# Notebook: an antibody Fv against the PC4 protein from Clostridia

The target was Transcriptional Coactivator p15 (PC4) from Clostridia, and the sequence used may be one domain of it. The binder was an antibody Fv, a paired heavy (VH) and light (VL) variable domain. Structures and binding effects alike were calculated, and nothing here was measured.

Target: MITINKSGNEQLRIQSGTYKGIEYIDIRVYYYNAAQQEWKPSRKGVAFKRELLLEVVRALEQVAGEHKQQAS

Starting design, VH and VL: VH: EVQLVESGGGLVQPGGSLRLSCAASGYTFGMYADHWVRQAPGKGLEWVGYNWDLVDTPNYNEKFKGRFTISSDKSKNTAYLQMNSLRAEDTAVYYCSREDPDKDILYWGQGTLVTVSS VL: DIQMTQSPSSLSASVGDRVTITCRASQAIKNKLAWYQQKPGKAPKLLIYSASTLETGVPSRFSGSGSGTDFTLTISSLQPEDFATYYCQELKSKPDTFGQGTKVEIK

Structure prediction before any mutation:
Amino acid sequence: MITINKSGNEQLRIQSGTYKGIEYIDIRVYYYNAAQQEWKPSRKGVAFKRELLLEVVRALEQVAGEHKQQAS
Amino acid sequence: EVQLVESGGGLVQPGGSLRLSCAASGYTFGMYADHWVRQAPGKGLEWVGYNWDLVDTPNYNEKFKGRFTISSDKSKNTAYLQMNSLRAEDTAVYYCSREDPDKDILYWGQGTLVTVSS
Amino acid sequence: DIQMTQSPSSLSASVGDRVTITCRASQAIKNKLAWYQQKPGKAPKLLIYSASTLETGVPSRFSGSGSGTDFTLTISSLQPEDFATYYCQELKSKPDTFGQGTKVEIK
Repeated sequence: MITINKSGNEQLRIQSGTYKGIEYIDIRVYYYNAAQQEWKPSRKGVAFKRELLLEVVRALEQVAGEHKQQAS
Repeated sequence: EVQLVESGGGLVQPGGSLRLSCAASGYTFGMYADHWVRQAPGKGLEWVGYNWDLVDTPNYNEKFKGRFTISSDKSKNTAYLQMNSLRAEDTAVYYCSREDPDKDILYWGQGTLVTVSS
Repeated sequence: DIQMTQSPSSLSASVGDRVTITCRASQAIKNKLAWYQQKPGKAPKLLIYSASTLETGVPSRFSGSGSGTDFTLTISSLQPEDFATYYCQELKSKPDTFGQGTKVEIK
């Protein structure tokens, strides 16, 4: 699990998981619940089957490599 | 409190189709499986299948031979059971249940009756 | 797939009796077993999960034991409201298999 801080009470978490042989990747905003003193997943996120991981990585690399901005 | 409500049951002719819905409420977001379980009159519980909602990946009891499809709509917090090519032996009360795999707990709805008859 | 065998299929007992229901798995399932109570016309109600953990609000006369392949549900002193059918379910594999049920009738 990889954690990236978004704010004082929100994290972006990237993790792989398995449910009864189903392999998946989850990218999700977690929030700190002060009452329960724990981080909880929010509805803000995306998940996909692990077999899509390389395609997603390649797409993110393409977005990161876009250096051009259109003049406005 | 978690609440599950099934709907869409009714009378249908053999060979017909029916879609059951399972609306969930009382949840914050969680990682869960939605199961369908049926019970024919006077019989025991029979597992139909589940959907792992996070990545919309269903698994089925092989008995149903692709006649049944389990899906979900996350925007409505609702699971579906699509039943095709229905037979008289598919007559049952259909329950949805939601599994929290971290706690090994299933929550149950009240059931919806499907009757397949001429 | 894992097969679950419950015994007995039915029993008759009096109020106050100790009732024991067993469930055997065809393969080891660790503690991934739940017990349910079902009354006529109602949905199943969870009694015990993880083989031995009592669900909130379930009376303490219910208890579960076992691990691996052999599991037991015990009602220490049967009450009139315990007349029902009881099911076990394994949660380790797919499909998640139910036992065939045990009908408890009051004598």

Residues are numbered sequentially along each chain as shown.

## The site and the starting interface

The site on the target lay mostly on strands. Tyr19, Ile22, Tyr24, Ala47 and Phe48 gave it a greasy, aromatic surface, with charge supplied by Lys20, Asp26, Arg28, Arg43 and Lys49.

In the starting model, VH did most of the work. In CDR-H1, Phe29 lay against target Arg28, Pro41, Ser42 and Arg43, and Ala33 sat against Tyr19. In CDR-H2, Tyr50 covered Tyr19 and Lys20, Trp52 covered Tyr19, Ile22 and Tyr24, Leu54 and Val55 reached Tyr24 and Ala47, with Val55 extending to Phe48 and Lys49, and Thr57 met Ile22 and Lys49. In CDR-H3, Glu99 hydrogen-bonded to Tyr19 and formed a salt bridge with Lys20, while Pro101 also touched Tyr19. VL contributed a second salt bridge to Lys20, from Asp96 in CDR-L3.

Each design below was made from the template, meaning the best design up to that point, and was compared with it.

## VH aspartate 56 to glycine

The first design changed VH aspartate 56 to glycine. Set against the template, its binding was predicted to be inferior, so the starting design stayed as the template. Asp56 sat in CDR-H2 between two contact residues, Val55 and Thr57, but had no steady contact of its own with the target. The variant gave no reliable model of its interface. Glycine removes the charge and adds backbone flexibility, which may have unsettled the neighboring contacts, though the models could not show this.

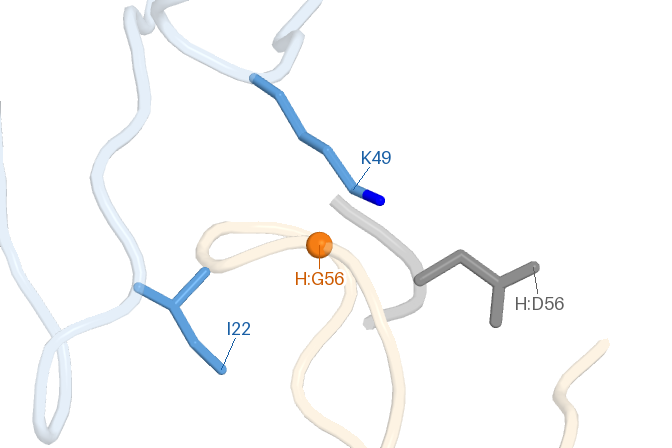
Close-up of VH aspartate 56 to glycine, laid onto the earlier design's pose, with the old side chain in gray, the new one in orange, and target Ile22 and Lys49 in blue. Only one of the repeated predictions is pictured each time, with dashes for its possible hydrogen bonds; a bond that most other predictions lack is treated as absent in the text.

## VH methionine 31 to asparagine and alanine 33 to phenylalanine

This design made two changes in CDR-H1: VH methionine 31 to asparagine and alanine 33 to phenylalanine. Its modelled interaction lost a great deal of strength against the template, which was kept. Met31 had only brushed target Gln15, Tyr24, Asp26 and Tyr30, while the small Ala33 rested on Tyr19. Neither new residue could be placed with confidence. Phenylalanine is far larger than alanine and may not have fitted beside Tyr19, but the two changes were not separated here.

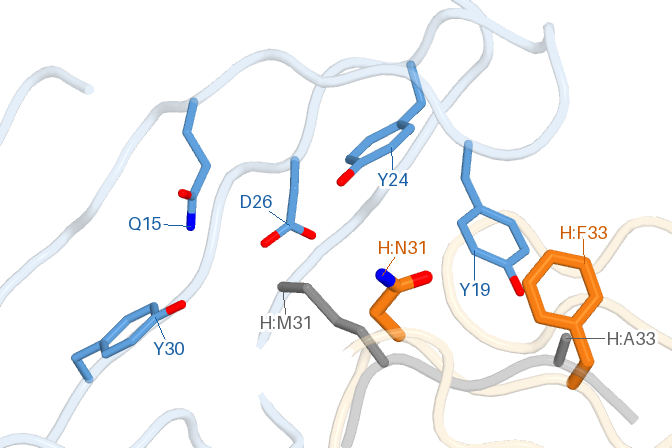
Close-up of VH methionine 31 to asparagine and alanine 33 to phenylalanine, with target Gln15, Tyr19, Tyr24, Asp26 and Tyr30.

## VH tyrosine 27 to phenylalanine

Here VH tyrosine 27, at the start of CDR-H1, became phenylalanine. Modelled in complex with the target, the variant was seemingly a stronger binder, and it became the new template. Tyr27 had made no steady contact with the target, and Phe27 came only within light reach of target Arg43. The change removes one hydroxyl and keeps the aromatic ring. So small a difference in contact does not explain the gain. Perhaps the less polar ring supported the loop better from within the antibody.

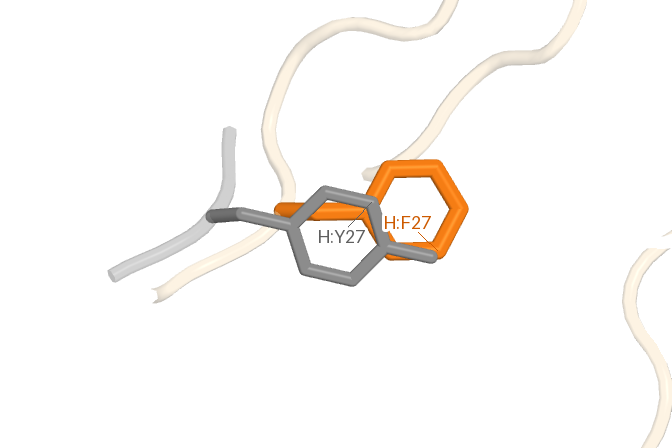
Close-up of VH tyrosine 27 to phenylalanine, where no target residue is close enough to be drawn.

## VH glycine 30 to alanine, methionine 31 to leucine and valine 55 to isoleucine

Three VH changes came together: glycine 30 to alanine, methionine 31 to leucine and valine 55 to isoleucine. Against the template, they were predicted to leave the antibody a poorer binder, and none was carried forward. Position 30 had no steady contact before or after. Residue 31 exchanged a light touch on target Asp26 for one on Arg28 and kept its touch on Tyr24. Ile55 met Ile22 and Lys49 but gave up Tyr24, Ala47 and Phe48, and Thr57 lost both of its contacts. This loss of hydrophobic contact is a likely reason, though no single change can be blamed.

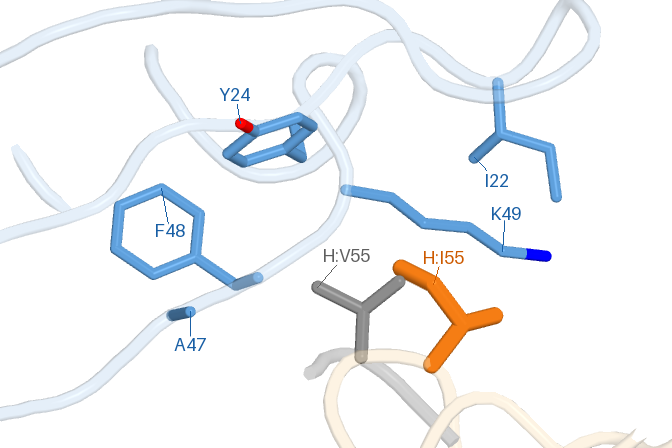
Close-up of VH valine 55 to isoleucine, with target Ile22, Tyr24, Ala47, Phe48 and Lys49.

## VH valine 55 to tyrosine and VL aspartate 96 to asparagine

This design paired VH valine 55 to tyrosine with VL aspartate 96 to asparagine. Set against the template, its binding was predicted to be far inferior, and the template stood. Val55 had covered target Tyr24, Ala47, Phe48 and Lys49, and Asp96 had held Lys20 through a salt bridge. Neither replacement had a dependable modelled position. Asparagine carries no charge, so it cannot form that salt bridge, which probably contributed. How much the bulkier tyrosine added is unknown.

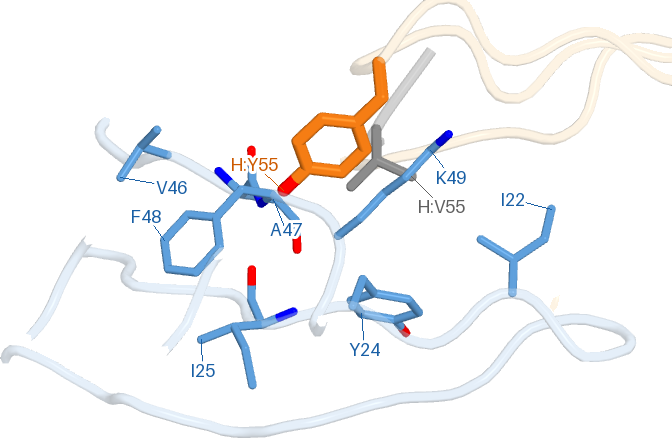
Close-up of VH valine 55 to tyrosine, laid onto the earlier design's pose, with target Ile22, Tyr24, Ile25, Val46, Ala47, Phe48 and Lys49.

## VH threonine 28 to isoleucine and alanine 33 to valine, VL lysine 92 to tyrosine

Two VH changes, threonine 28 to isoleucine and alanine 33 to valine, were joined by VL lysine 92 to tyrosine. The modelled interaction lost strength against the template, which remained in place. The changed positions looked much as before: residue 28 had no steady contact, Val33 still rested on target Tyr19, and Tyr92 still only grazed Lys20. The losses were elsewhere. VH Tyr50 and the backbone of VL Leu91 both let go of Lys20, and VH Leu54 left Tyr24. Weaker hold on Lys20 may explain the result, but the change responsible cannot be identified from this design.

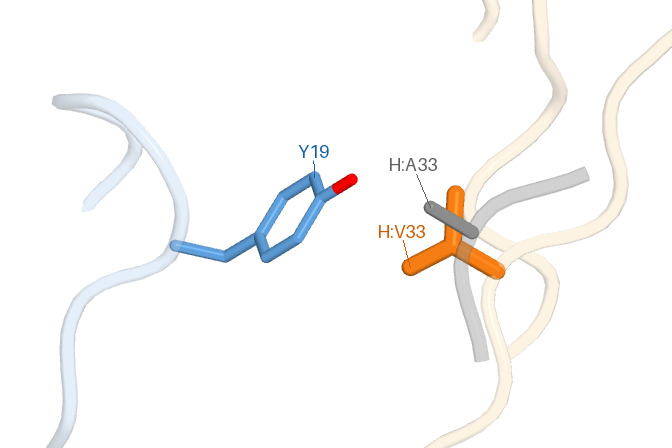
Close-up of VH alanine 33 to valine, with target Tyr19.

## VH aspartate 56 to glycine and VL leucine 91 to serine

VH aspartate 56 to glycine returned, now with VL leucine 91 to serine. Modelled in complex with the target, the variant was seemingly a much weaker binder, and neither change was kept. Leu91, in CDR-L3, had used its backbone to hydrogen-bond to target Lys20; Asp56 had no steady contact. No trustworthy pose emerged for either new residue. The glycine had already been predicted to weaken binding on its own, in the starting design. The serine's share stays open, since it was tried only in this pair.

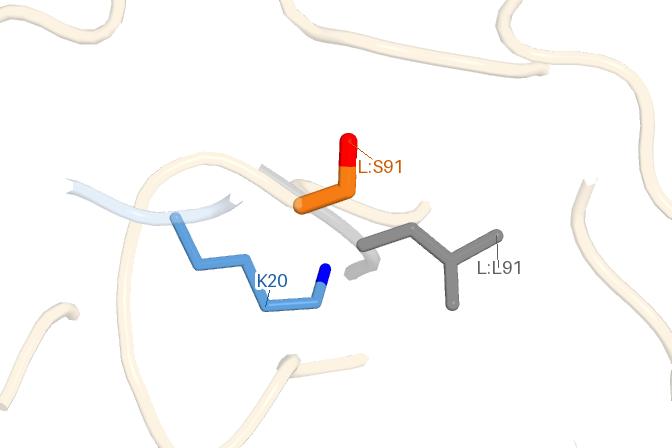
Close-up of VL leucine 91 to serine, with target Lys20.

## VH glycine 30 to alanine

VH glycine 30 to alanine was now made alone. Against the template, it was predicted to leave the antibody a much poorer binder, and Gly30 was retained. This CDR-H1 residue had no steady contact with the target, and the model of the variant was too uncertain to assign any to Ala30. The change adds a single methyl group, and the contacts do not explain why it should cost so much.

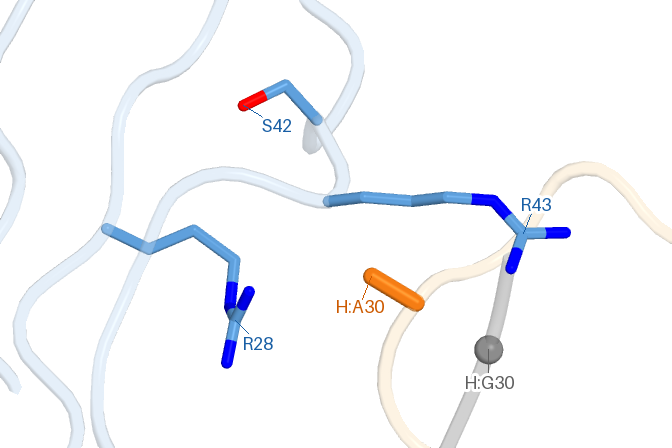
Close-up of VH glycine 30 to alanine, with target Arg28, Ser42 and Arg43.

## VL lysine 92 to tyrosine, serine 93 to glycine and proline 95 to threonine

Three changes were made in CDR-L3: VL lysine 92 to tyrosine, serine 93 to glycine and proline 95 to threonine. Set against the template, the design's binding was predicted to be superior, and all three changes entered the new template. Residue 92 grazed target Lys20 before and after, and residue 95 had no steady contact. Gly93 gained a backbone hydrogen bond to Lys20, where Ser93 had only touched it. VH Glu99 lost its salt bridge with Lys20. Removing a positive lysine from beside a positive target lysine may have helped, but the three changes were not tested apart.

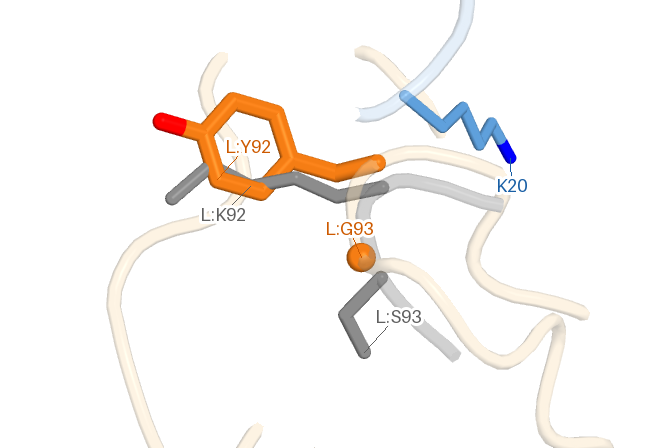
Close-up of VL serine 93 to glycine and lysine 92 to tyrosine, with target Lys20.

## VH threonine 28 to isoleucine, alanine 33 to valine and valine 55 to isoleucine

This design combined three VH changes: threonine 28 to isoleucine, alanine 33 to valine and valine 55 to isoleucine. Its modelled interaction was far weaker than the template's, and the template was unchanged. Val33 stayed on target Tyr19, and residue 28 still had no steady contact. Ile55 kept Ala47 and Phe48 but lost Tyr24 and Lys49. Nearby, Trp52 lost Ile22 and Leu54 lost Tyr24. The thinner hydrophobic cover over the strands is a plausible cause, shared among changes that cannot be told apart here.

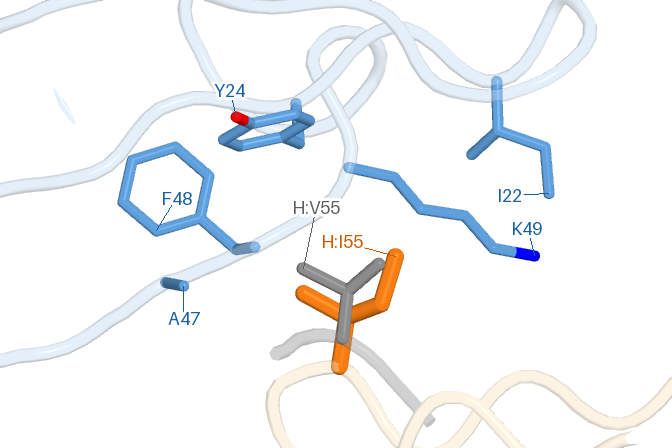
Close-up of VH valine 55 to isoleucine, with target Ile22, Tyr24, Ala47, Phe48 and Lys49.

## VH glycine 30 to alanine and alanine 33 to valine

VH glycine 30 to alanine was combined with alanine 33 to valine. Modelled in complex with the target, the variant was seemingly a much weaker binder, and the template kept both original residues. Ala30 now lightly touched target Pro41, Ser42 and Arg43, where Gly30 had no steady contact, and Val33 remained against Tyr19. On contacts alone nothing was lost, so they do not account for the drop.

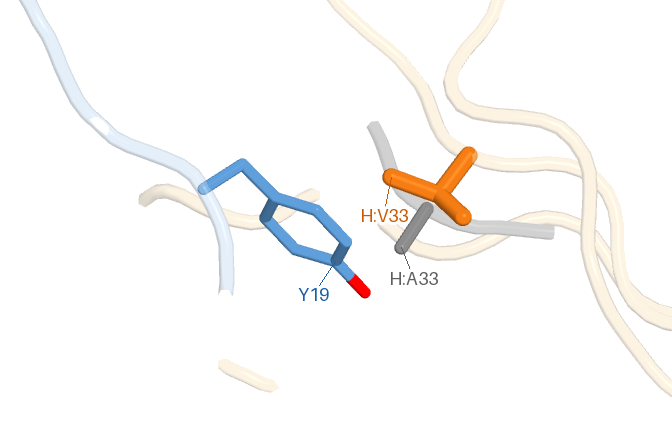
Close-up of VH alanine 33 to valine, with target Tyr19.

## VH alanine 33 to valine

VH alanine 33 to valine was then made by itself. Against the template, it was predicted to leave the antibody a much poorer binder, so Ala33 stayed. Both residues rested on target Tyr19, but the surroundings moved. Met31 gained Tyr24, while Leu54 lost it and Val55 lost both Tyr24 and Lys49. Valine is bulkier than alanine and may have crowded this spot, pushing the CDR-H2 side chains off their places. With no other change present, the predicted loss belongs to this one.

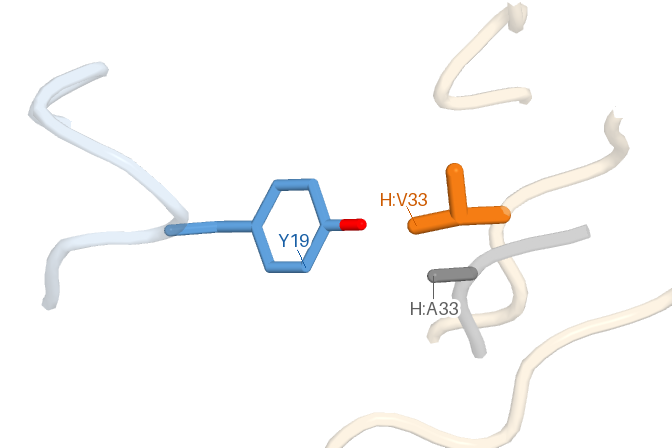
Close-up of VH alanine 33 to valine in the single-change design, with target Tyr19.

## VH glycine 30 to alanine and tryptophan 52 to phenylalanine

VH glycine 30 to alanine appeared again, this time with tryptophan 52 to phenylalanine in CDR-H2. Set against the template, the design's binding was predicted to be superior, and both changes were carried forward. Phe52 covered the same target residues as Trp52 had: Tyr19, Ile22 and Tyr24. Ala30 had no steady contact, and Val55 lost Tyr24. Phenylalanine keeps an aromatic face in a smaller side chain, which may have suited the site better. Ala30 alone had been predicted to do harm in an earlier template, so its part in this gain is unclear.

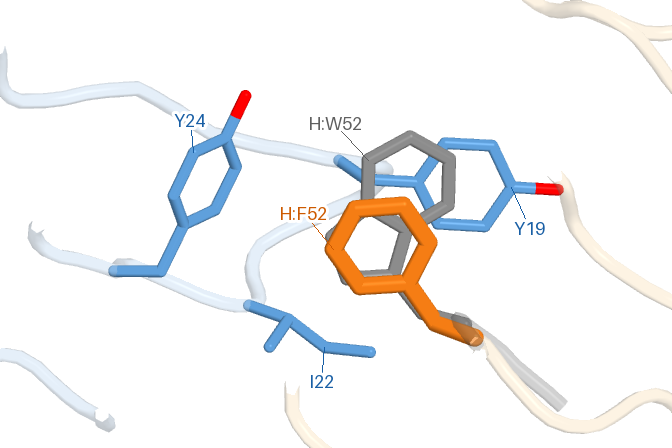
Close-up of VH tryptophan 52 to phenylalanine, with target Tyr19, Ile22 and Tyr24.

## VH leucine 54 to serine and valine 55 to isoleucine

Two neighbors in CDR-H2 changed: VH leucine 54 to serine and valine 55 to isoleucine. The modelled interaction lost much of its strength against the template, which was kept. Leu54 had covered target Tyr24 and Ala47, while Ser54 only grazed Ala47. Ile55 held Ala47, Phe48 and Lys49 and added Tyr24. VH His35 gained a hydrogen bond to Tyr19, but Phe29 gave up Arg28, Pro41 and Ser42. Small, polar serine is a poor substitute for leucine on a greasy patch, which probably outweighed the gains.

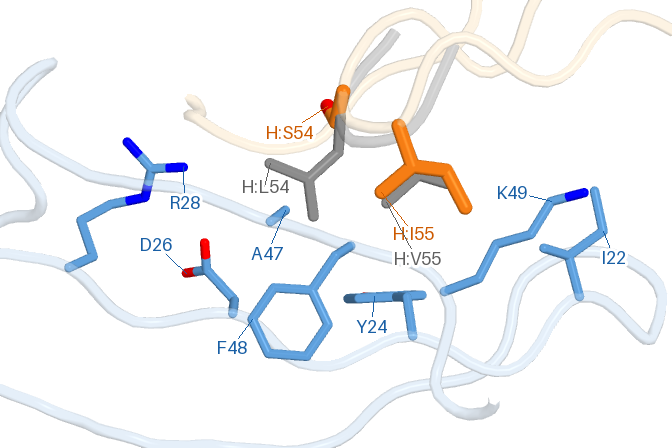
Close-up of VH valine 55 to isoleucine and leucine 54 to serine, with target Ile22, Tyr24, Asp26, Arg28, Ala47, Phe48 and Lys49.

## VH methionine 31 to leucine and valine 55 to isoleucine

VH methionine 31 to leucine was paired with valine 55 to isoleucine. Modelled in complex with the target, the variant was seemingly a weaker binder, and the template did not change. Met31 had lain against target Asp26; Leu31 turned to Tyr24 instead. Ile55 again added Tyr24 to Ala47, Phe48 and Lys49, and Leu54 gained Asp26. Against that, Phe52 lost Ile22, and the backbone of VL Gly93 lost its hydrogen bond to Lys20. Those two losses may have outweighed the new contacts.

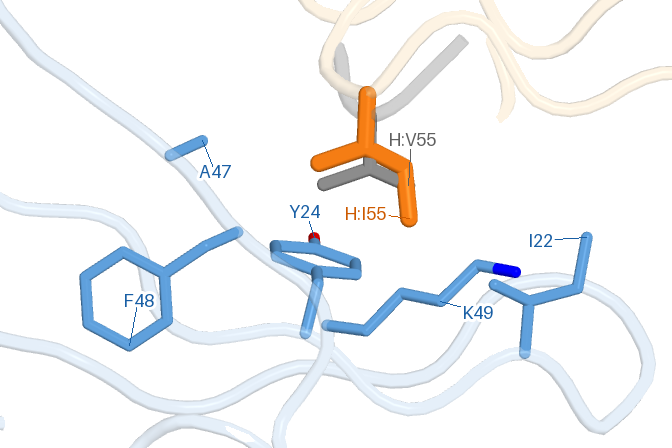
Close-up of VH valine 55 to isoleucine, with target Ile22, Tyr24, Ala47, Phe48 and Lys49.

## VH threonine 28 to isoleucine and leucine 54 to serine

This design joined VH threonine 28 to isoleucine with leucine 54 to serine. Against the template, it was predicted to leave the antibody a much poorer binder, and neither change was kept. Ile28 came into light touch with target Arg43. Ser54 again lost Tyr24 and only grazed Ala47. Phe29 again gave up Arg28, Pro41 and Ser42, though Ala30 gained Arg28 and His35 a hydrogen bond to Tyr19. The loss of leucine's hydrophobic surface is the likeliest reason, although serine 54 was never tried alone.

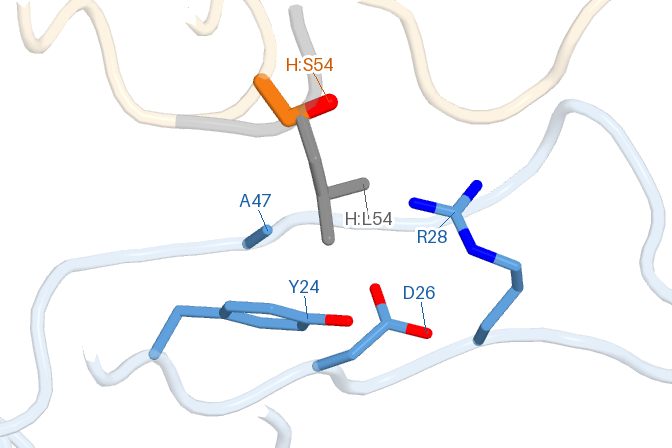
Close-up of VH leucine 54 to serine, with target Tyr24, Asp26, Arg28 and Ala47.

## VH methionine 31 to leucine

VH methionine 31 to leucine was made alone. Set against the template, its binding was predicted to be inferior, and Met31 stayed. The one recorded difference was that Met31 lay against target Asp26 and Leu31 against Tyr24. Both side chains are hydrophobic, but methionine is longer and unbranched, which may suit this edge of the site better.

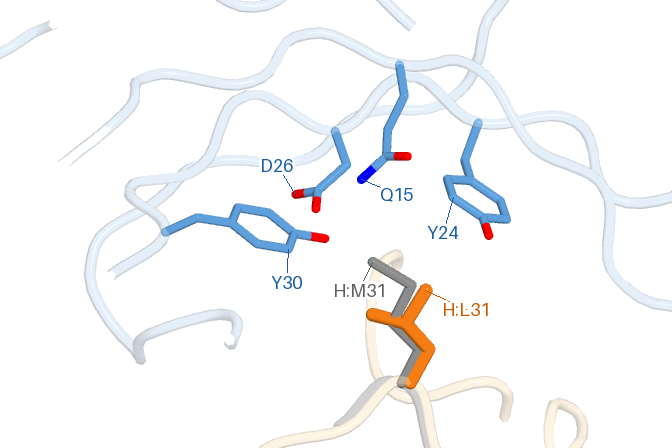
Close-up of VH methionine 31 to leucine, with target Gln15, Tyr24, Asp26 and Tyr30.

## The final design

The best design was the last template. It carried VH tyrosine 27 to phenylalanine, glycine 30 to alanine and tryptophan 52 to phenylalanine, and VL lysine 92 to tyrosine, serine 93 to glycine and proline 95 to threonine. It was predicted to bind far better than the starting design, with moderate confidence in its modelled interface.

Final design, VH and VL: VH: EVQLVESGGGLVQPGGSLRLSCAASGFTFAMYADHWVRQAPGKGLEWVGYNFDLVDTPNYNEKFKGRFTISSDKSKNTAYLQMNSLRAEDTAVYYCSREDPDKDILYWGQGTLVTVSS VL: DIQMTQSPSSLSASVGDRVTITCRASQAIKNKLAWYQQKPGKAPKLLIYSASTLETGVPSRFSGSGSGTDFTLTISSLQPEDFATYYCQELYGKTDTFGQGTKVEIK

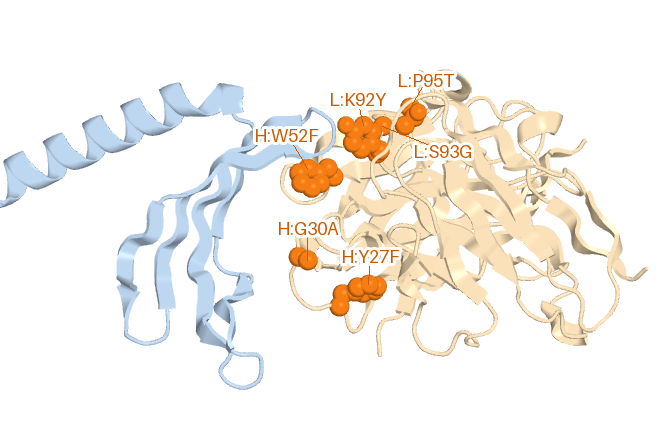
The whole final complex, with the target in pale blue, the binder in pale orange, and the side chains that differ from the start as orange spheres.

## What this target wants from a binder

The predictions favored a hydrophobic CDR-H2 laid over the target's strands. Position 52 wanted an aromatic side chain over Tyr19, Ile22 and Tyr24, and phenylalanine appeared in the better design, though it arrived together with alanine 30. Position 54 favored leucine on Tyr24 and Ala47; serine was part of two much weaker designs. Position 55 favored valine. Isoleucine and tyrosine appeared only in weaker designs, but always with other changes, so the case against them is suggestive.

In CDR-H1, the clearest lesson was to keep position 33 small: alanine fitted against Tyr19, and valine alone was predicted to cost a great deal. Methionine was favored over leucine at position 31, and phenylalanine over tyrosine at position 27, in both cases by single changes. Phe29 covered Arg28, Pro41, Ser42 and Arg43 and was never varied. Alanine at position 30 depended on its setting, being harmful alone and acceptable beside phenylalanine 52 in a later template.

Around Lys20, the predictions favored negative charge and backbone hydrogen bonds from CDR-L3. VL Asp96 supplied the salt bridge, and the backbones of Leu91 and Gly93 supplied the hydrogen bonds. Replacing lysine 92 with tyrosine belonged to a better set of three changes, which fits avoiding positive charge there but does not prove it. Aspartate 56 in VH was also worth keeping, even without a steady contact of its own. A residue that seems idle in the model can still matter to the prediction.